# Reading an Interface One Substitution at a Time

The target is methylated-DNA–[protein]-cysteine S-methyltransferase from Candidatus Woesearchaeota.

Target sequence: MRLDERVWAFVSKVPEGKVTTYGEIAKALGTKAFRAIGGALSRNPTPIVVPCHRVVKSNGGIGGFFGKKRLISKKRELLEKEGIRFKERSDGLYVDDFKRMLFRF

Starting binder sequence: DEEDEEYEEFILKLMKLYEELQDAEDKEEFRRAMREFLESIGRYAELSEFNKRLIREYLRKLGRKVGMSDEEVDREVERVFREIEESR

Predicted structure:
């Protein structure tokens, strides 16, 4: 199975109301290839179905969404509709109650 | 550099259709939203059988909320994607 498909299969398991991280995906795959995981997420042909919006940074920072700053607000909107709350810091938005909201594979 | 506006429009359209799928109150509303969702994805990207399987699993779960059977969902997915492939 190709790496992209493995990434998409794992991300598809993340339930509504939870988030996961690049690190959790890497752990599940048994790899350290974080850049390759980021590439797989950016090549996702079926956003929403494969919920790449639920993948955040390891420190709980919201992170990017398809490389567009105005889409970050849409990522936030999607996650808030799913029950995720954010706290604002000087350097960006962070998942509130991150350890509780984190989905591990 | 400027982001691909076509890709951004695709993402935003899917986000709107996602809301319609979630908010559908009956089979008829769900089927209409599902068809538009599938058409948008299928026109934008060529989908492997792996991608189509993930799509079916996702839509089956949502369809159950409005009483749509897995078989009804599968049939609609197959019909829409076949129509797209035949129009190429």
């Amino acid at each position: 199975m190709r790496l992209d498909e493995r990434v998409w299969a794992f991300v598809s398991k993340v339930p509504e109301g939870k988030v996961t991280t690049y690190g959790e995906i890497a752990k599940a795959l048994g790899t350290k290839a974080f850049r390759a995981i980021g590439g797989a997420l950016s090549r996702n042909p079926t956003p929403i179905v494969v919920p790449c919006h639920r993948v955040v940074k390891s420190n709980g920072g919201i992170g990017g969404f398809f490389g567009k700053k105005r889409l970050i607000s849409k990522k936030r909107e999607l996650l808030e509709k799913e029950g995720i709350r954010f706290k604002e810091r000087s350097d960006g938005l962070y998942v509130d109650d991150f350890k509780r909201m984190l989905f591990r594979f | 550099d400027e982001e691909d506006e076509e890709y951004e429009e695709f993402i935003l359209k899917l986000m709107k259709l996602y809301e319609e799928l979630q908010d559908a109150e009956d089979k008829e509303e769900f089927r209409r939203a599902m068809r538009e969702f599938l058409e948008s994805i299928g026109r934008y990207a060529e989908l492997s059988e792996f991608n189509k399987r993930l799509i079916r699993e996702y839509l089956r779960k949502l369809g159950r909320k409005v009483g749509m059977s897995d078989e009804e969902v599968d049939r609609e997915v197959e019909r829409v994607f076949r129509e797209i492939e035949e129009s190429r």

The binding outcomes below rest on interface scores taken from predicted structures, so structures and outcomes alike are computed, not measured.

## 1. Glu19Arg

Position 19 lies on the binder's first helix. Which direction does the predicted affinity for the target move with Glu19Arg?

Result: Upward. The variant is predicted to bind better, and it becomes the best design so far. The original Glu19 sits near the target's Glu77, so two negative charges face each other. Arg19 packs against the target's Lys81 instead, although that places two positive charges close together. The likeliest gain is relief from the clash with Glu77. Nearby, the binder's Glu8 trades its salt bridge with the target's Arg70 for one with Lys74, so the new side chain may not account for everything.

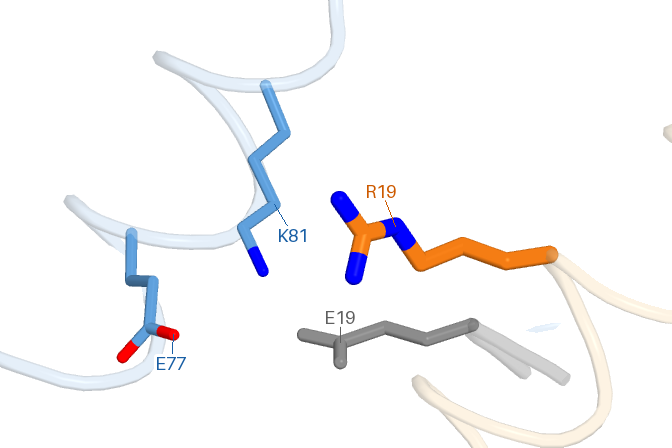
Glu19Arg in close-up, with the old side chain in gray, the new one in orange and the target's Glu77 and Lys81 in blue. These views use one predicted model apiece and draw its polar contacts as dashes; the discussion ignores those that don't recur across predictions.

## 2. Leu54His

Now the third helix. I'm tempted to drop Leu54His from the panel. Would that mean missing a better binder?

Result: No, drop it; predicted binding declines, and the best design so far stands. Leu54 makes light contact with the target's Trp8, Ser12, Val49 and Val50. His54 keeps a light touch on the last three but loses Trp8. A polar ring probably suits this largely nonpolar patch less well than leucine does. The model also shifts on the first helix, where Glu8 gives up its salt bridge with Lys74 and Phe10 no longer packs on Pro47, so the decline may have more than one source.

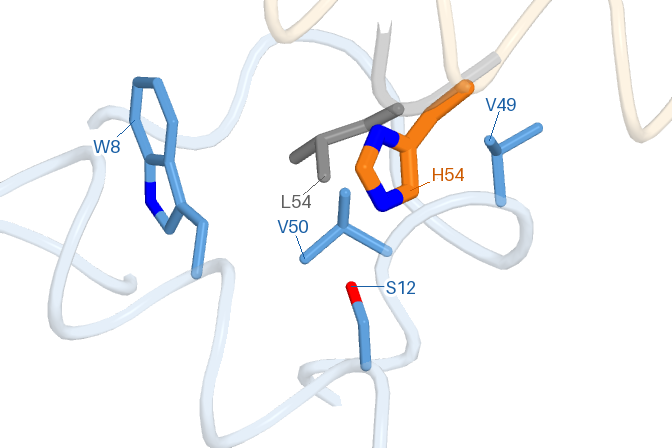
Leu54His in close-up, with the target's Trp8, Ser12, Val49 and Val50.

## 3. Phe50Lys

Stay on the third helix. Does Phe50Lys give this binder better predicted affinity for the target than the best design so far has?

Result: No, much poorer affinity is predicted, and the substitution is not kept. Phe50 lies against the target's Met1, Glu5 and Trp8. With lysine there, the model no longer settles on a reliable placement of the binder, so there are no new contacts to read. Lysine could in principle attract Glu5, but the loss of a large aromatic surface beside Met1 and Trp8 seems to matter more.

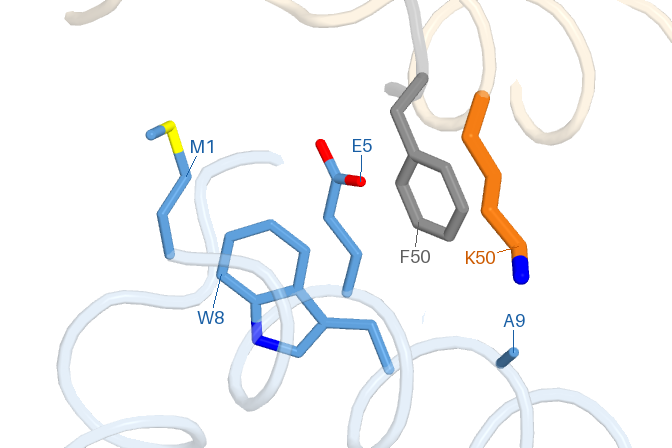
Phe50Lys in close-up, with the target's Met1, Glu5, Trp8 and Ala9.

## 4. Leu12Arg

Back to the first helix. Does the Leu12Arg variant bind the target more tightly than the best design so far does, by prediction?

Result: No, just as tightly; the two are predicted to be about equal, and leucine stays. Leu12 packs on the target's Lys74. Arg12 instead brings a second positive charge close to that lysine, and Glu8 loses its salt bridge with the same residue. That sounds costly, yet Ile11 and Met15 both gain packing on Lys74. These gains may offset the losses.

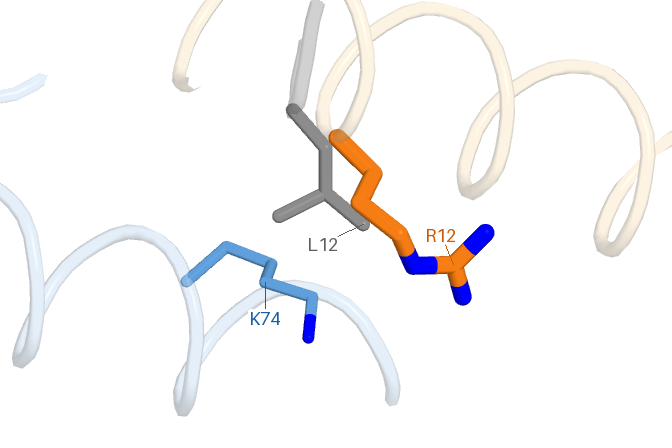
Leu12Arg in close-up, with the target's Lys74.

## 5. Ala45Asp

Position 45 is in a loop of the binder. If Ala45Asp were the only difference from the best design so far, would predicted binding remain the same?

Result: No, it would decrease, so alanine stays. Ala45 rests on the target's Pro45, and Asp45 has no steady contact with the target at all. A charged side chain is probably a poor partner for the nonpolar face of a proline. Other contacts move too: Glu8 switches its salt bridge from Lys74 to Arg70, Met15 gains packing on Lys74, and Tyr18 loses a hydrogen bond to the target's Glu16.

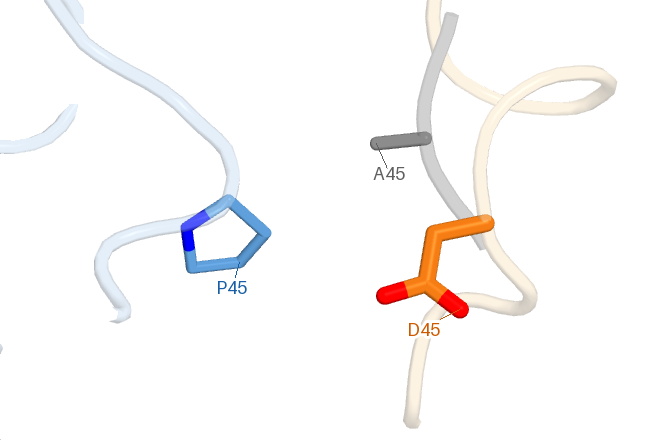
Ala45Asp in close-up, with the target's Pro45.

## 6. Tyr18Arg

Tyr18 is on the first helix, one residue before the arginine already carried forward. Which direction does the predicted affinity move with Tyr18Arg?

Result: Upward. Binding is predicted to improve, and this variant becomes the best design so far. Tyr18 packs on the target's Ile48 and hydrogen-bonds to Glu16 and Arg54. Arg18 keeps the packing on Ile48, gives up those hydrogen bonds, and forms a salt bridge with Glu82. It also sits near Arg54, a like charge, so the exchange is not free. The new pairing of opposite charges is the likeliest benefit, though Glu8 also gains a salt bridge with Arg70.

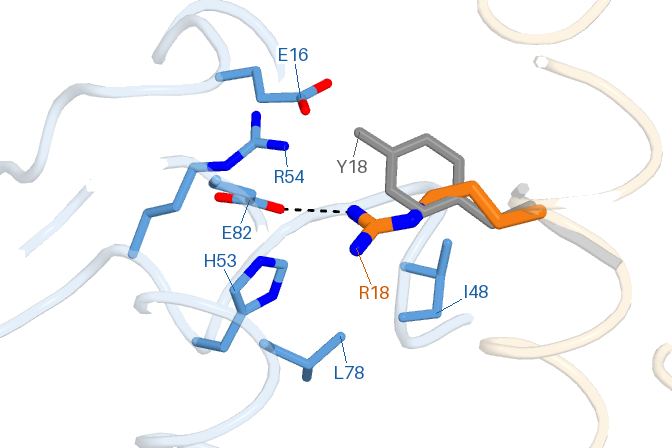
Tyr18Arg in close-up, with the target's Glu16, Ile48, His53, Arg54, Leu78 and Glu82.

## 7. Asn51Asp

On the third helix, asparagine and aspartate are nearly the same size, but only one is charged. I'm tempted to drop Asn51Asp from the panel. Would that mean missing a better binder?

Result: No, drop it; binding is predicted to decline, and asparagine stays. Asn51 only grazes the target's Trp8 and Pro45. Asp51 grazes both and Thr46 as well, so the contact list gives no reason for the loss. Since size hardly changes, the added negative charge is the natural suspect.

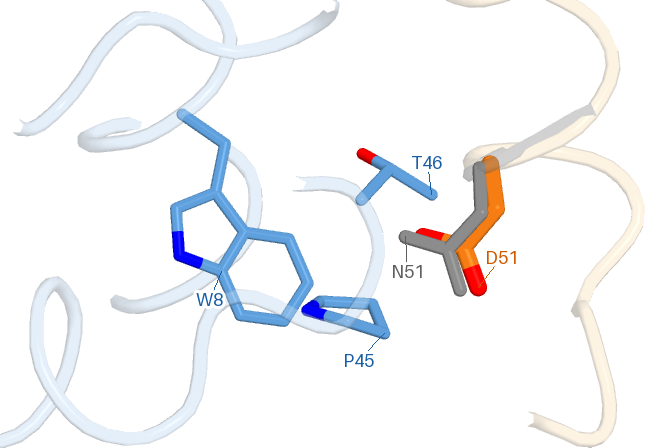
Asn51Asp in close-up, with the target's Trp8, Pro45 and Thr46.

## 8. Glu8Phe

Here an acid on the first helix gives way to an aromatic ring. Does Glu8Phe give this binder better predicted affinity than the best design so far has?

Result: No, about equal affinity, so glutamate stays. Glu8 forms salt bridges with the target's Arg70 and Lys74 while packing on Leu71 and Lys74. Phe8 keeps the packing but cannot form the salt bridges. The binder's Asp4 then picks up a salt bridge with Arg70, which may make good part of the loss, even as Tyr7 loses contact with Leu71 and Met15 with Glu77.

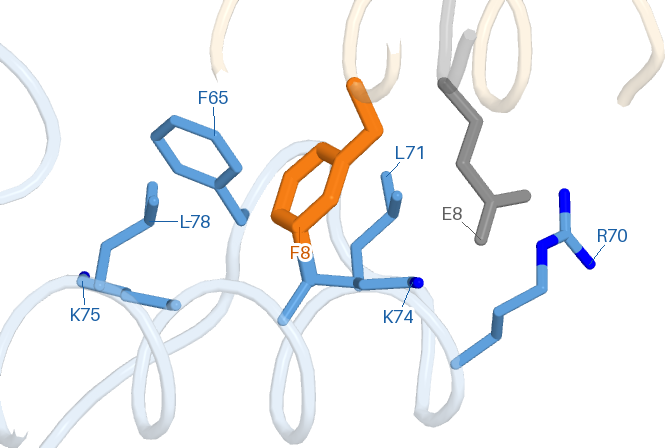
Glu8Phe in close-up, with the target's Phe65, Arg70, Leu71, Lys74, Lys75 and Leu78.

## 9. Phe81Leu

Position 81 is on the fourth helix. Does the Phe81Leu variant bind the target more tightly than the best design so far does, by prediction?

Result: No, just as tightly, and phenylalanine stays. Neither side chain has a steady contact with the target, so a direct effect is hardly expected. The one recorded change is distant: the binder's Ala45 again packs on the target's Pro45, with no visible benefit to predicted binding.

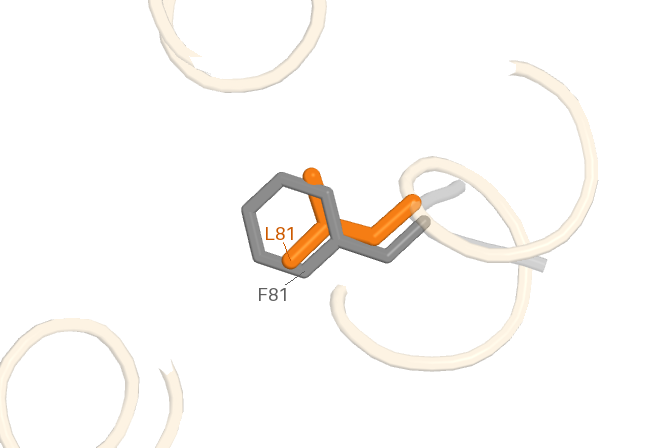
Phe81Leu in close-up, with no target residue near enough to be drawn.

## 10. Tyr7Leu

Return to the first helix, near its start. If Tyr7Leu were the only difference from the best design so far, would predicted binding remain the same?

Result: No, it would increase, and the variant becomes the best design so far. Tyr7 packs on the target's Phe66 and Leu71, and Leu7 packs on the same two residues. The partners alone therefore don't explain the gain. One plausible reason is that leucine meets this nonpolar pair without bringing a polar hydroxyl. Ala45 also packs on Pro45 in this model, but the previous trial shows that contact returning without any gain.

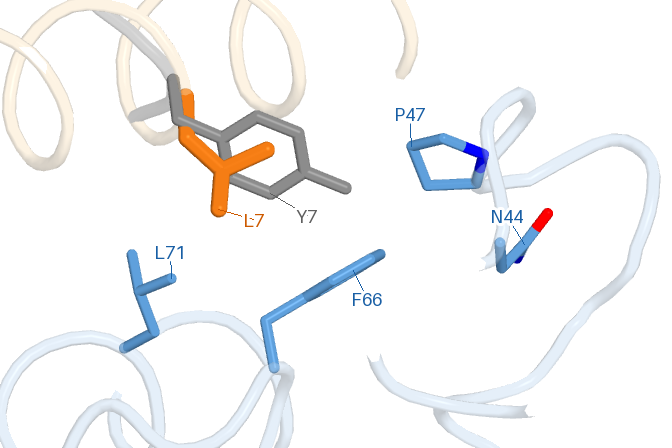
Tyr7Leu in close-up, with the target's Asn44, Pro47, Phe66 and Leu71.

## 11. Tyr58Ser

Tyr58 is on the third helix. Which direction does the predicted affinity move with Tyr58Ser?

Result: Downward, so tyrosine stays. Tyr58 packs on the target's Val49, while Ser58 scarcely reaches it. Serine is small and polar, and probably leaves too little surface against the valine. The charged contacts rearrange as well: Arg18 loses its salt bridge with Glu82, while Arg19 gains one with Glu16. The decline cannot be pinned on Val49 alone.

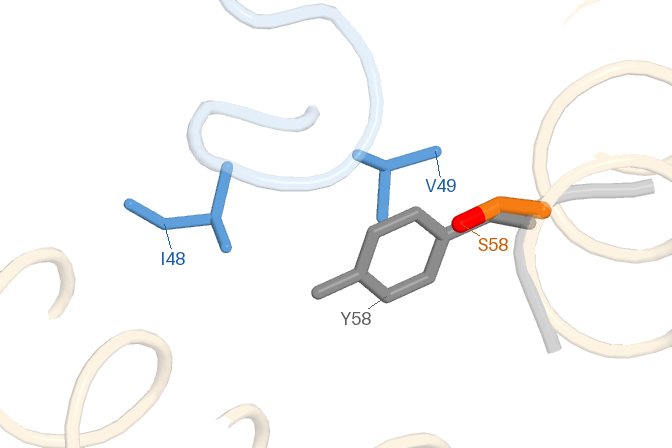
Tyr58Ser in close-up, with the target's Ile48 and Val49.

## 12. Phe10His

One ring replaces another on the first helix. I'm tempted to drop Phe10His from the panel. Would that mean missing a better binder?

Result: No, it is predicted to bind about the same, and phenylalanine stays. Phe10 packs on the target's Pro47, and His10 keeps only a faint touch there. Ala45 also loses its packing on Pro45. Contacts thin out on both counts, yet the prediction shows no clear cost, and the contacts don't say why.

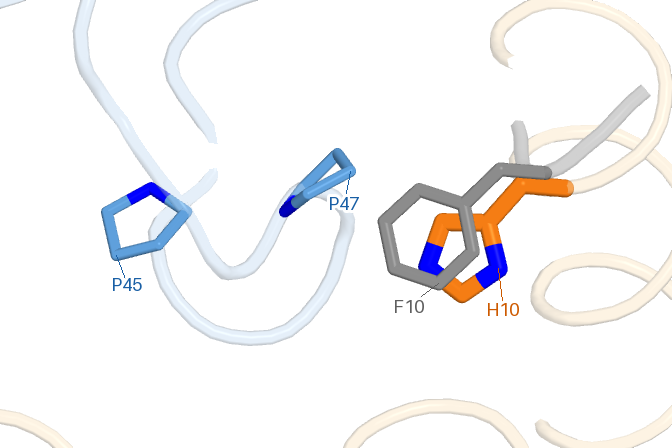
Phe10His in close-up, with the target's Pro45 and Pro47.

## 13. Asp1Asn

Consider the very first residue, in a loop. Does Asp1Asn give this binder better predicted affinity than the best design so far has?

Result: No, about equal affinity, so aspartate stays. Asp1 only brushes the target's Arg70, and Asn1 has no steady contact. The substitution removes a negative charge, but an attraction this slight probably contributes little.

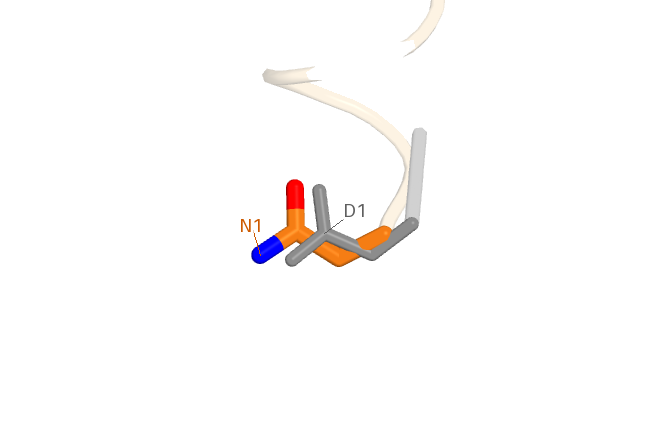
Asp1Asn in close-up, with no target residue near enough to be drawn.

## 14. Met15Val

Met15 is in the middle of the first helix. Does the Met15Val variant bind the target more tightly than the best design so far does, by prediction?

Result: No, just as tightly, and methionine stays. Met15 packs on the target's Glu77 and Leu78. The shorter Val15 keeps Leu78 and exchanges Glu77 for Ile48. Both side chains are nonpolar, and one contact seems to stand in for the other.

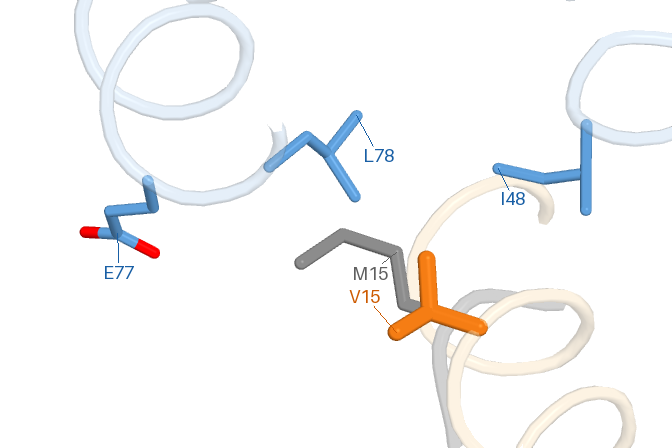
Met15Val in close-up, with the target's Ile48, Glu77 and Leu78.

## 15. Asn51Lys

Position 51 returns, this time with a positive charge. If Asn51Lys were the only difference from the best design so far, would predicted binding remain the same?

Result: No, it would decrease, and by a large margin; asparagine stays. Lys51 packs on the target's Pro45, which Asn51 barely meets, but the light touch on Trp8 disappears and Ala45 loses its own packing on Pro45. More contact with the proline is plainly not enough. Aspartate also lowers the prediction here, so a charge of either sign seems unwelcome.

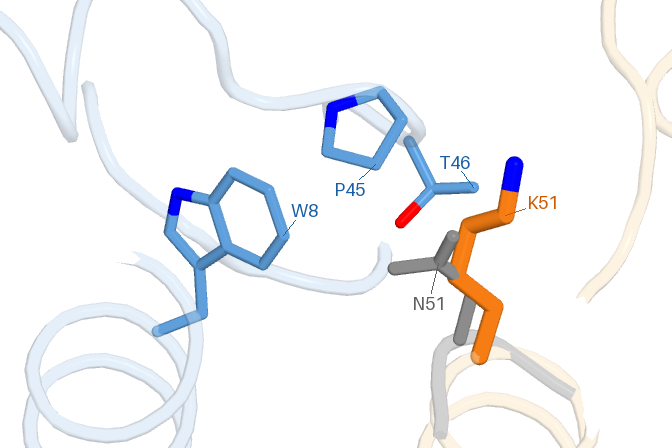
Asn51Lys in close-up, with the target's Trp8, Pro45 and Thr46.

## 16. Leu14Asp

Leu14 is on the first helix. Which direction does the predicted affinity move with Leu14Asp?

Result: Downward, and steeply, so leucine stays. Leu14 packs on the target's Pro47 and Ile48. With aspartate, the model finds no dependable placement for the binder. A negative charge is likely a bad match for these two nonpolar residues.

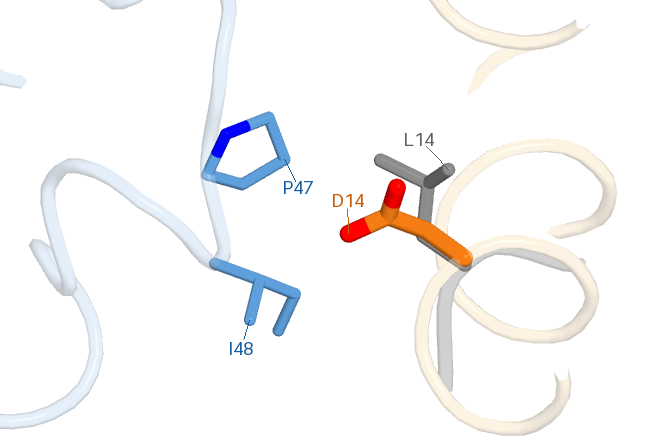
Leu14Asp in close-up, with the target's Pro47 and Ile48.

## 17. Asp1Gln

The first residue again, now with a longer neutral side chain. I'm tempted to drop Asp1Gln from the panel. Would that mean missing a better binder?

Result: No, it is predicted to bind about the same, and aspartate stays. Gln1, like Asn1 before it, has no steady contact with the target. Losing the faint touch on Arg70 again appears to cost nothing noticeable.

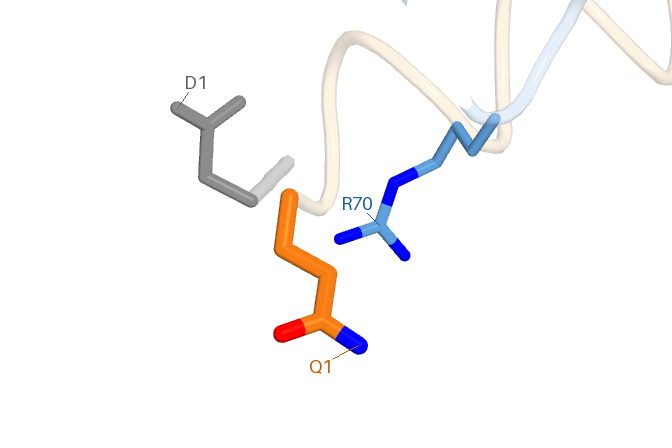
Asp1Gln in close-up, with the target's Arg70.

## The best design overall

The best design overall carries Tyr7Leu + Tyr18Arg + Glu19Arg, and is predicted to bind far better than the starting binder.

Final binder sequence: DEEDEELEEFILKLMKLRRELQDAEDKEEFRRAMREFLESIGRYAELSEFNKRLIREYLRKLGRKVGMSDEEVDREVERVFREIEESR

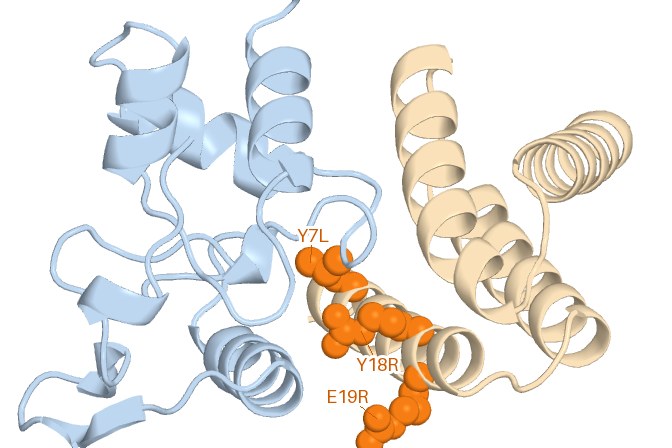
The whole final complex, with the target in pale blue, the binder in pale orange and the side chains that differ from the start as orange spheres.

## What this target wants from a binder

The predictions favor a nonpolar core with charges placed around it. On the first helix, position 14 needs a nonpolar side chain such as leucine against the target's Pro47 and Ile48; aspartate is strongly disfavored. Position 7 favors leucine over tyrosine beside Phe66 and Leu71.

On the third helix, position 50 favors a large aromatic residue near Met1 and Trp8, not lysine. Position 54 favors leucine over histidine, and position 58 favors tyrosine over serine, though contacts shift elsewhere in both cases. Position 51 is best left neutral, since both charges tried there lower the prediction. In the loop, a small alanine at position 45 suits Pro45 better than aspartate.

Charge helps where it meets its opposite. Arginine at position 18 can pair with Glu82 while still packing on Ile48, and arginine at position 19 avoids the repulsion that glutamate meets at Glu77.

Some positions look forgiving, at least for the substitutions tried: 1, 8, 10, 12 and 15 all touch the target, yet changing them leaves the prediction about level. A contact on the list is therefore not proof that a residue matters. What to avoid is clearer: charge set against the nonpolar surface around Trp8, Pro45, Pro47 and Ile48, and the loss of large side chains that cover it.